# Fitting a minibinder to holo-[acyl-carrier-protein] synthase

The binder covers a largely helical surface of holo-[acyl-carrier-protein] synthase from the Terrabacteria group, where aromatic and aliphatic side chains lie among arginines, next to a loop.

Target sequence: MIVGVGIDVVDIGRFAETLERTPALAERVFTPDERKRSIPSQAARFAAKEALAKALGAPVGLQWHDAEVVRDDAGRPWFSVRGTVERRCAVLGVVKVHLSLSHDAGVASAMVVLEGDGTGIDPMGHRPGAATGLRETRPPDDERSVEGTTR

Starting binder, 92 residues: MSLTAEQVIRILELILELIIEYLKENLDEDQRERAIERAEREIDRIIDALEAEGSDDDDYLEAVLVEIYIISFKFGLDFDEVDEVIERIREQ

This is the structural model for those sequences.
Amino acid sequence: MIVGVGIDVVDIGRFAETLERTPALAERVFTPDERKRSIPSQAARFAAKEALAKALGAPVGLQWHDAEVVRDDAGRPWFSVRGTVERRCAVLGVVKVHLSLSHDAGVASAMVVLEGDGTGIDPMGHRPGAATGLRETRPPDDERSVEGTTR
Amino acid sequence: MSLTAEQVIRILELILELIIEYLKENLDEDQRERAIERAEREIDRIIDALEAEGSDDDDYLEAVLVEIYIISFKFGLDFDEVDEVIERIREQ
Repeated sequence: MIVGVGIDVVDIGRFAETLERTPALAERVFTPDERKRSIPSQAARFAAKEALAKALGAPVGLQWHDAEVVRDDAGRPWFSVRGTVERRCAVLGVVKVHLSLSHDAGVASAMVVLEGDGTGIDPMGHRPGAATGLRETRPPDDERSVEGTTR
Repeated sequence: MSLTAEQVIRILELILELIIEYLKENLDEDQRERAIERAEREIDRIIDALEAEGSDDDDYLEAVLVEIYIISFKFGLDFDEVDEVIERIREQ
């Protein structure tokens, strides 16, 4: 079941200008490996971390370095989570973090969907479009086995 | 670097004032009102969480400080001003 969704967009030009004026931004938000990426890639990763925080219910106190965007064997982006982010995922019963990144027209964007196994706590009614205390009672379309929580 | 939750709340309040001033100087009247309301909601959310948590844990407060920089970036505030506010409050 879906336990959270998040989206964020970042103006790449504004982001690049900010990095030139304030290099410490990269140190505060990115791991060393993430800081090696191109500026559009870093902007997309910034958007990804914002989208992840929103999907987790915008909890205060998440450490930005506790979520790292990495690539799998097929080159697809993936979140490696630990610490504060991993603990929040466990509370919500998250078994899979889905991530999509894109940039076009000078904007980087990211979308995060959190998939849970139905055992987690709904953390405050942040489910989009819910009409009741439960998502619709029909069988979930996503019964496929998906990988558990991110590594 | 040890800040208390009370000091971080004061930083957030000062940063909001700076964001509002920046938005008034840089946005048209119709965009400005919505942007100010958004900034107020973002900052108030964090202040409410700090008050409810009541914790002076260094890792927790450091995460909040990073979020202050992120919010400042999104609203266009200069990080030199953010640094100055943080240092001023730390010295009190």

All structures and binding effects described here are computed, and none is measured. Each round makes one or two swaps in the parent sequence, the best binder so far.

## Round 1: phenylalanine 79 to leucine

Phe79, in binder helix 4, rests against target Thr22 and Leu25. Which way does affinity move with leucine here?

Prediction: Upward, and the swap is kept. The binder shifts, and Leu79 meets target Thr18 and Thr22. A smaller hydrophobic side chain may fit this patch more easily than a ring.

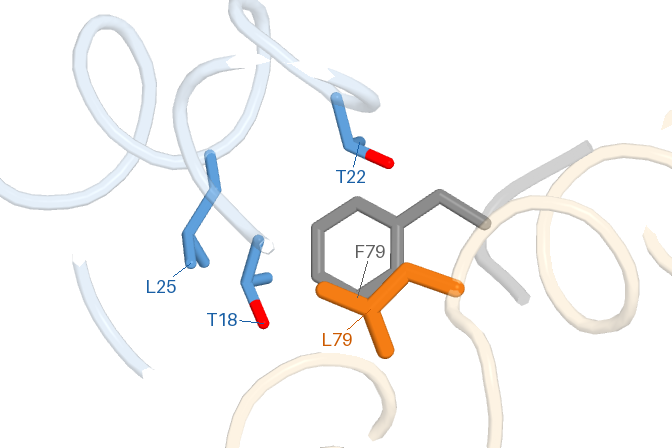
Phenylalanine 79 (gray) to leucine (orange), with target Thr18, Thr22 and Leu25 in blue. These views use one predicted model apiece and draw its polar contacts as dashes; the description keeps to bonds found in a majority of the models.

## Round 2: alanine 63 to glutamate, phenylalanine 73 to aspartate

In binder helix 3, Ala63 touches target Gly61. Binder Phe73 lies among target Val10, Arg14, Phe15, Thr18 and Phe46, its backbone hydrogen-bonded to Arg14. Is a colleague right to expect weaker binding from these swaps?

Prediction: Yes, far weaker, so the parent sequence stays. No reliable placement of the binder emerges. Putting a charge in a largely hydrophobic pocket is a likely cause, though either swap could contribute.

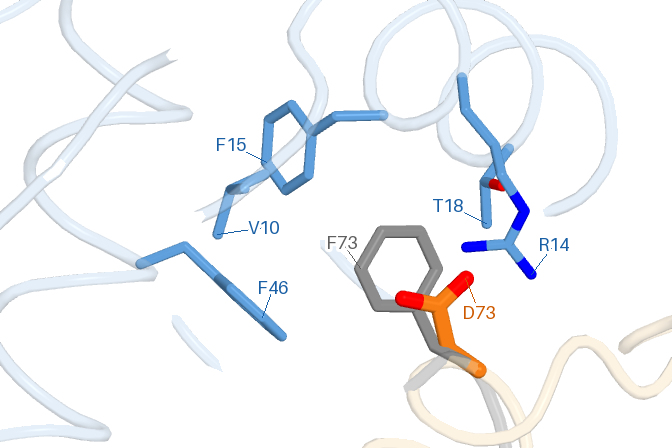
Phenylalanine 73 to aspartate, overlaid on the earlier pose, with target Val10, Arg14, Phe15, Thr18 and Phe46.

## Round 3: isoleucine 46 to valine, aspartate 59 to glutamate

Ile46, in binder helix 2, contacts target Val60, while the backbone of Asp59, in binder helix 3, hydrogen-bonds to target Gln63. What outcome should we expect?

Prediction: Probably unchanged binding, and neither swap is kept. Both contacts persist, plausibly because valine is still hydrophobic and glutamate offers the same backbone.

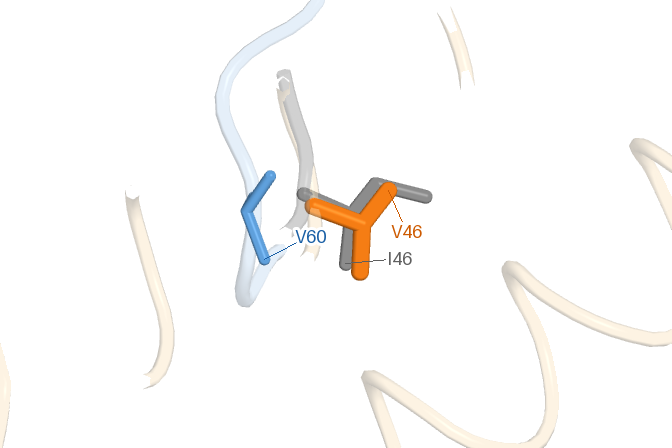
Isoleucine 46 to valine, beside target Val60.

## Round 4: methionine 1 to serine, isoleucine 70 to valine

Binder Met1 has no lasting target contact. Ile70, in binder helix 3, meets target Val29, Phe46, Glu50 and Trp64. Where does affinity go?

Prediction: Upward, and both swaps carry forward. Ser1 remains unengaged, and Val70 keeps every partner except target Val29. These contacts do not explain the gain.

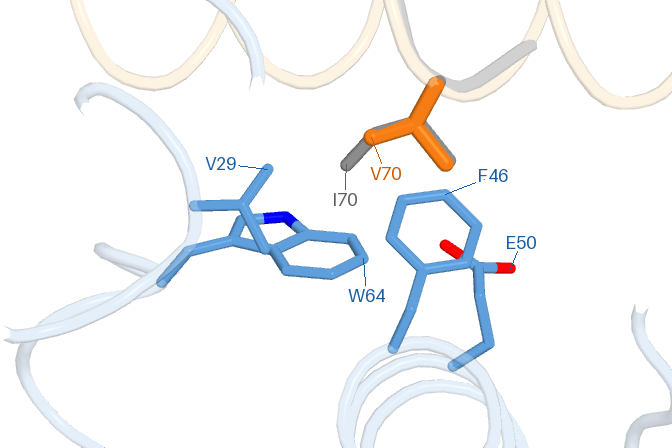
Isoleucine 70 to valine, with target Val29, Phe46, Glu50 and Trp64.

## Round 5: valine 66 to isoleucine, aspartate 80 to glutamate

Val66, in binder helix 3, sits against target Arg28 and Trp64. Asp80, in binder helix 4, forms a salt bridge with target Arg21. Is it true that this variant binds more poorly?

Prediction: No, binding is comparable, and the parent sequence stands. Ile66 keeps both neighbours, Glu80 only grazes target Arg21 and Thr22, and binder Glu62 loses its salt bridge to target Arg28. Those bridges may matter little, or added packing may offset them.

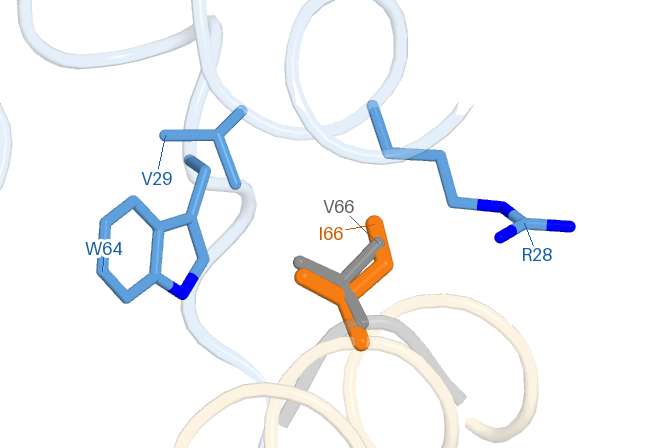
Valine 66 to isoleucine, with target Arg28, Val29 and Trp64.

## Round 6: leucine 77 to tyrosine

Leu77, in a binder loop, makes no consistent target contact. What is the expected effect of tyrosine?

Prediction: Probably none, and the swap is dropped. Binder Asp80 gains a hydrogen bond to target Thr22, but Tyr77 finds no regular partner, which may be why little changes.

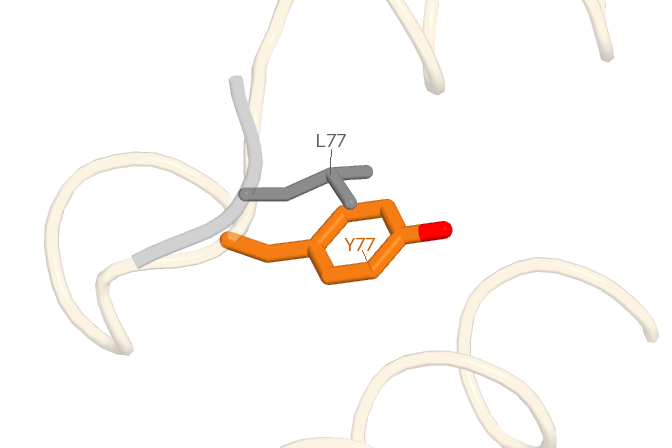
Leucine 77 to tyrosine, with no target residue near enough to draw.

## Round 7: valine 66 to threonine, aspartate 83 to glutamate

Binder Val66 leans on target Arg28 and Trp64, while Asp83, in binder helix 4, brushes target Thr22. In which direction does affinity move?

Prediction: Upward, and both swaps join the parent sequence. Thr66 retains the packing and hydrogen-bonds to target Arg28, while Glu83 skims target Thr22 and Ala24. Binder Tyr69 now reaches target Ala24, and the binder's Glu62 backbone and Asp80 gain hydrogen bonds to target Arg28 and Thr22, respectively. Threonine's hydroxyl on a valine-sized frame plausibly suits the arginine, though neither swap is tested alone.

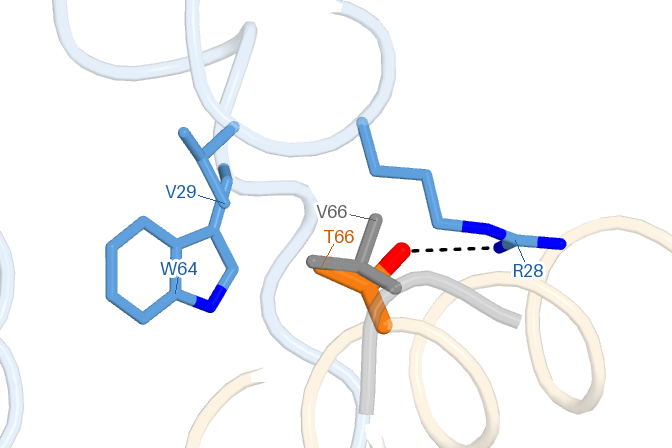
Valine 66 to threonine, with target Arg28, Val29 and Trp64.

## Round 8: leucine 79 to glutamine

Binder Leu79 now nestles against target Thr18, Thr22 and Leu25. A colleague thinks glutamine will weaken binding. Do you agree?

Prediction: Your colleague is right, so leucine stays. Gln79 touches both threonines but loses target Leu25, which binder Phe73 picks up. A polar amide probably suits this hydrophobic spot less well.

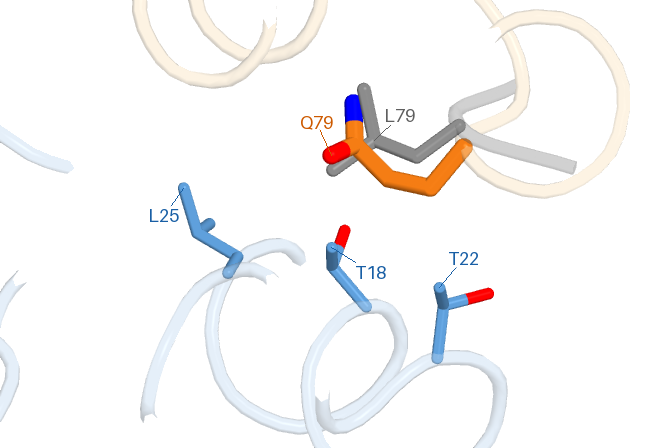
Leucine 79 to glutamine, with target Thr18, Thr22 and Leu25.

## Round 9: arginine 45 to tryptophan, threonine 66 to tryptophan

Arg45, in binder helix 2, hydrogen-bonds to the backbone of target Ala58. Binder Thr66 contacts target Trp64 and hydrogen-bonds to target Arg28. What should happen to binding?

Prediction: Probably a large loss, and both swaps are discarded. The binder moves, with Trp45 against target Arg135 and Arg138. Trp66 keeps its neighbours without the hydrogen bond, and binder Glu62 loses its backbone bond to target Arg28. One or both rings may be too bulky for the earlier fit.

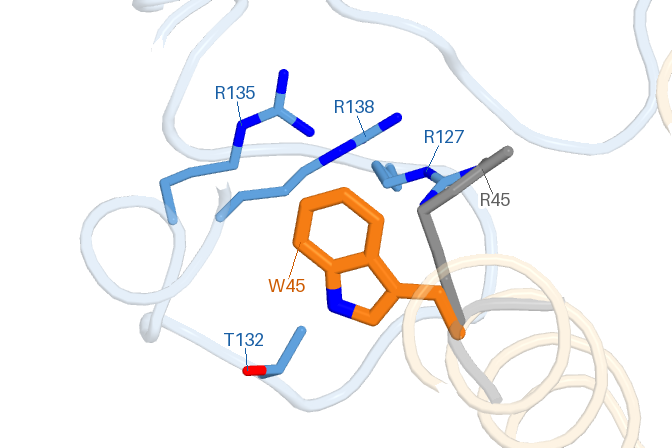
Arginine 45 to tryptophan, the old binder overlaid on the new pose, with target Arg127, Thr132, Arg135 and Arg138.

## Round 10: aspartate 59 to threonine, threonine 66 to glutamate

Binder Asp59 bonds through its backbone to target Gln63, and binder Thr66 engages target Arg28 and Trp64. Which way does affinity go?

Prediction: Sharply downward, so the parent sequence remains. In a shifted pose, Thr59 hardly reaches target Gln63, while Glu66 leaves target Arg28 for Gln63 and the Trp64 backbone. Binder Glu62 and Phe73 lose their backbone hydrogen bonds. Glutamate may be too long here despite its complementary charge, though the other swap could share the blame.

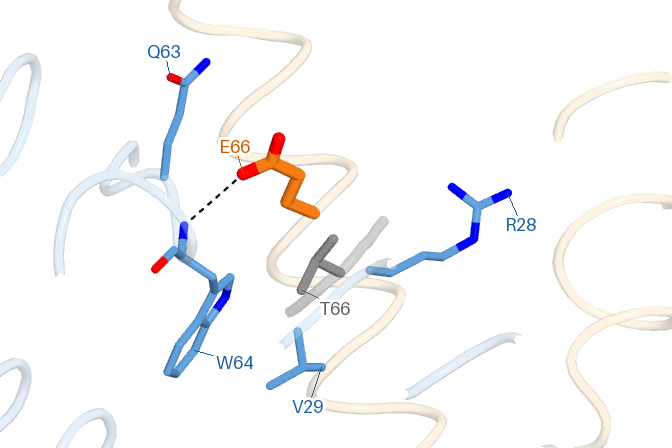
Threonine 66 to glutamate, with target Arg28, Val29, Gln63 and Trp64.

## Round 11: leucine 65 to methionine, aspartate 78 to glutamate

Leu65, in binder helix 3, grazes target Arg28, and Asp78, in a binder loop, grazes target Arg21. Does this variant bind more poorly, as a colleague suspects?

Prediction: No, about equally, and neither swap is retained. Met65 remains marginal, while Glu78 forms a salt bridge with target Arg21. The binder's Leu77 backbone gains a hydrogen bond to target Arg14, but its Asp80 loses one to target Thr22, so the changes may cancel.

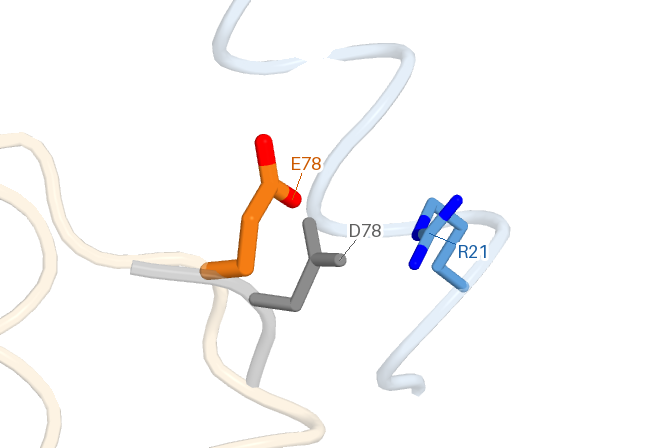
Aspartate 78 to glutamate, beside target Arg21.

## Round 12: arginine 45 to lysine

Binder Arg45 donates a hydrogen bond to the target's Ala58 backbone. What outcome is expected with lysine?

Prediction: Probably unchanged binding, so arginine stays. Lys45 bonds to the backbones of target Gly57 and Ala58, suggesting that either long, positive donor can serve this loop.

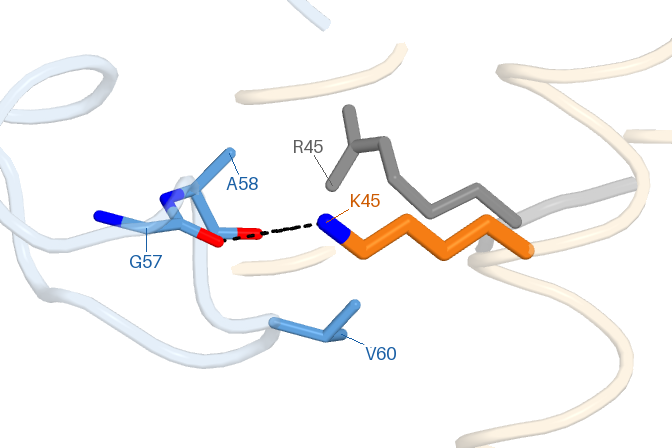
Arginine 45 to lysine, with target Gly57, Ala58 and Val60.

## Round 13: alanine 63 to tyrosine, lysine 74 to arginine

Binder Ala63 touches target Gly61. Lys74, also in binder helix 3, forms a salt bridge with target Asp8 and a hydrogen bond to the target's Val9 backbone. Where does affinity move?

Prediction: Downward, and both swaps are dropped. Tyr63 spreads across target Val60 through Gln63, but binder Ile46, Asp59 and Tyr60 lose contacts with that loop. Arg74 trades lysine's partners for target Glu50. Crowding at the loop, losing the strand contacts, or both could be responsible.

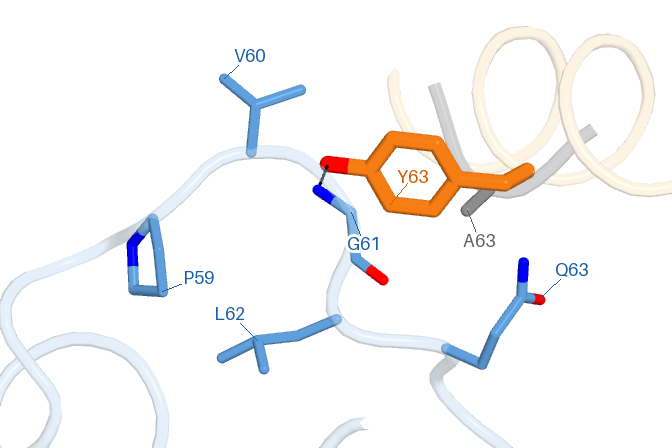
Alanine 63 to tyrosine, with target Pro59, Val60, Gly61, Leu62 and Gln63.

## Round 14: leucine 23 to isoleucine

Leu23, in binder helix 1, has no persistent target partner. Is a colleague right that isoleucine weakens binding?

Prediction: No, binding is comparable, and leucine stays. Ile23 is equally unengaged, which probably explains the result.

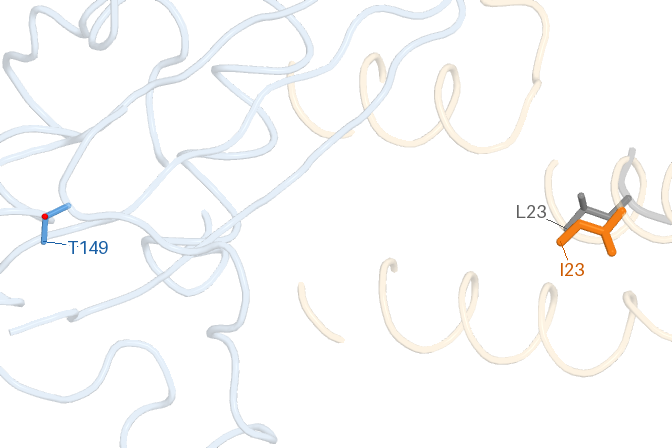
Leucine 23 to isoleucine, with target Thr149.

## Round 15: valine 70 to isoleucine

Binder Val70 rests on target Phe46, Glu50 and Trp64. What should we expect from restoring isoleucine?

Prediction: Probably unchanged binding, so valine remains. Ile70 regains target Val29 and loses Glu50. Either side chain seems to fit, which cautions against crediting valine alone for round 4.

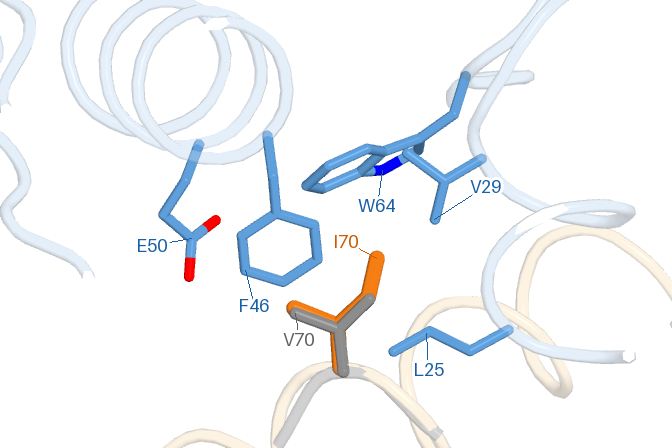
Valine 70 to isoleucine, with target Leu25, Val29, Phe46, Glu50 and Trp64.

## The resulting binder

The best design carries methionine 1 to serine, valine 66 to threonine, isoleucine 70 to valine, phenylalanine 79 to leucine and aspartate 83 to glutamate. It is predicted to bind far better than the start, with a confidently modelled interface.

Final sequence: SSLTAEQVIRILELILELIIEYLKENLDEDQRERAIERAEREIDRIIDALEAEGSDDDDYLEAVLTEIYVISFKFGLDLDEVEEVIERIREQ

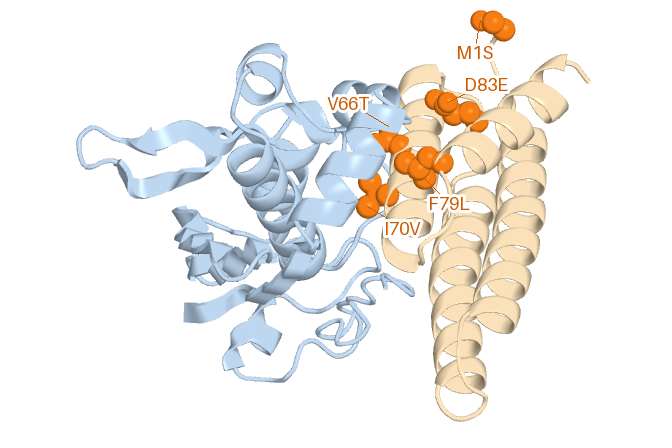
The final complex, with the target pale blue, the binder pale orange and side chains that differ from the start as orange spheres.

## What this target wants

The predictions favor a hydrophobic centre on the binder: Phe73 against target Phe15 and Phe46, valine or isoleucine at 70 against target Phe46 and Trp64, and leucine at 79 in preference to phenylalanine or glutamine. At binder position 66 they favor a compact, branched side chain, with threonine adding a hydrogen bond to target Arg28.

Around that centre, the favored binder keeps a small Ala63 by the target loop, isoleucine or valine at 46 against target Val60, and arginine or lysine at 45. Its Lys74, Glu62 and Asp80 pair with target Asp8, Arg28 and Arg21, respectively.

The predictions discourage aspartate at binder position 73, tryptophan at 45, and bulky or acidic residues at 63 and 66, although each of these warnings comes from paired swaps.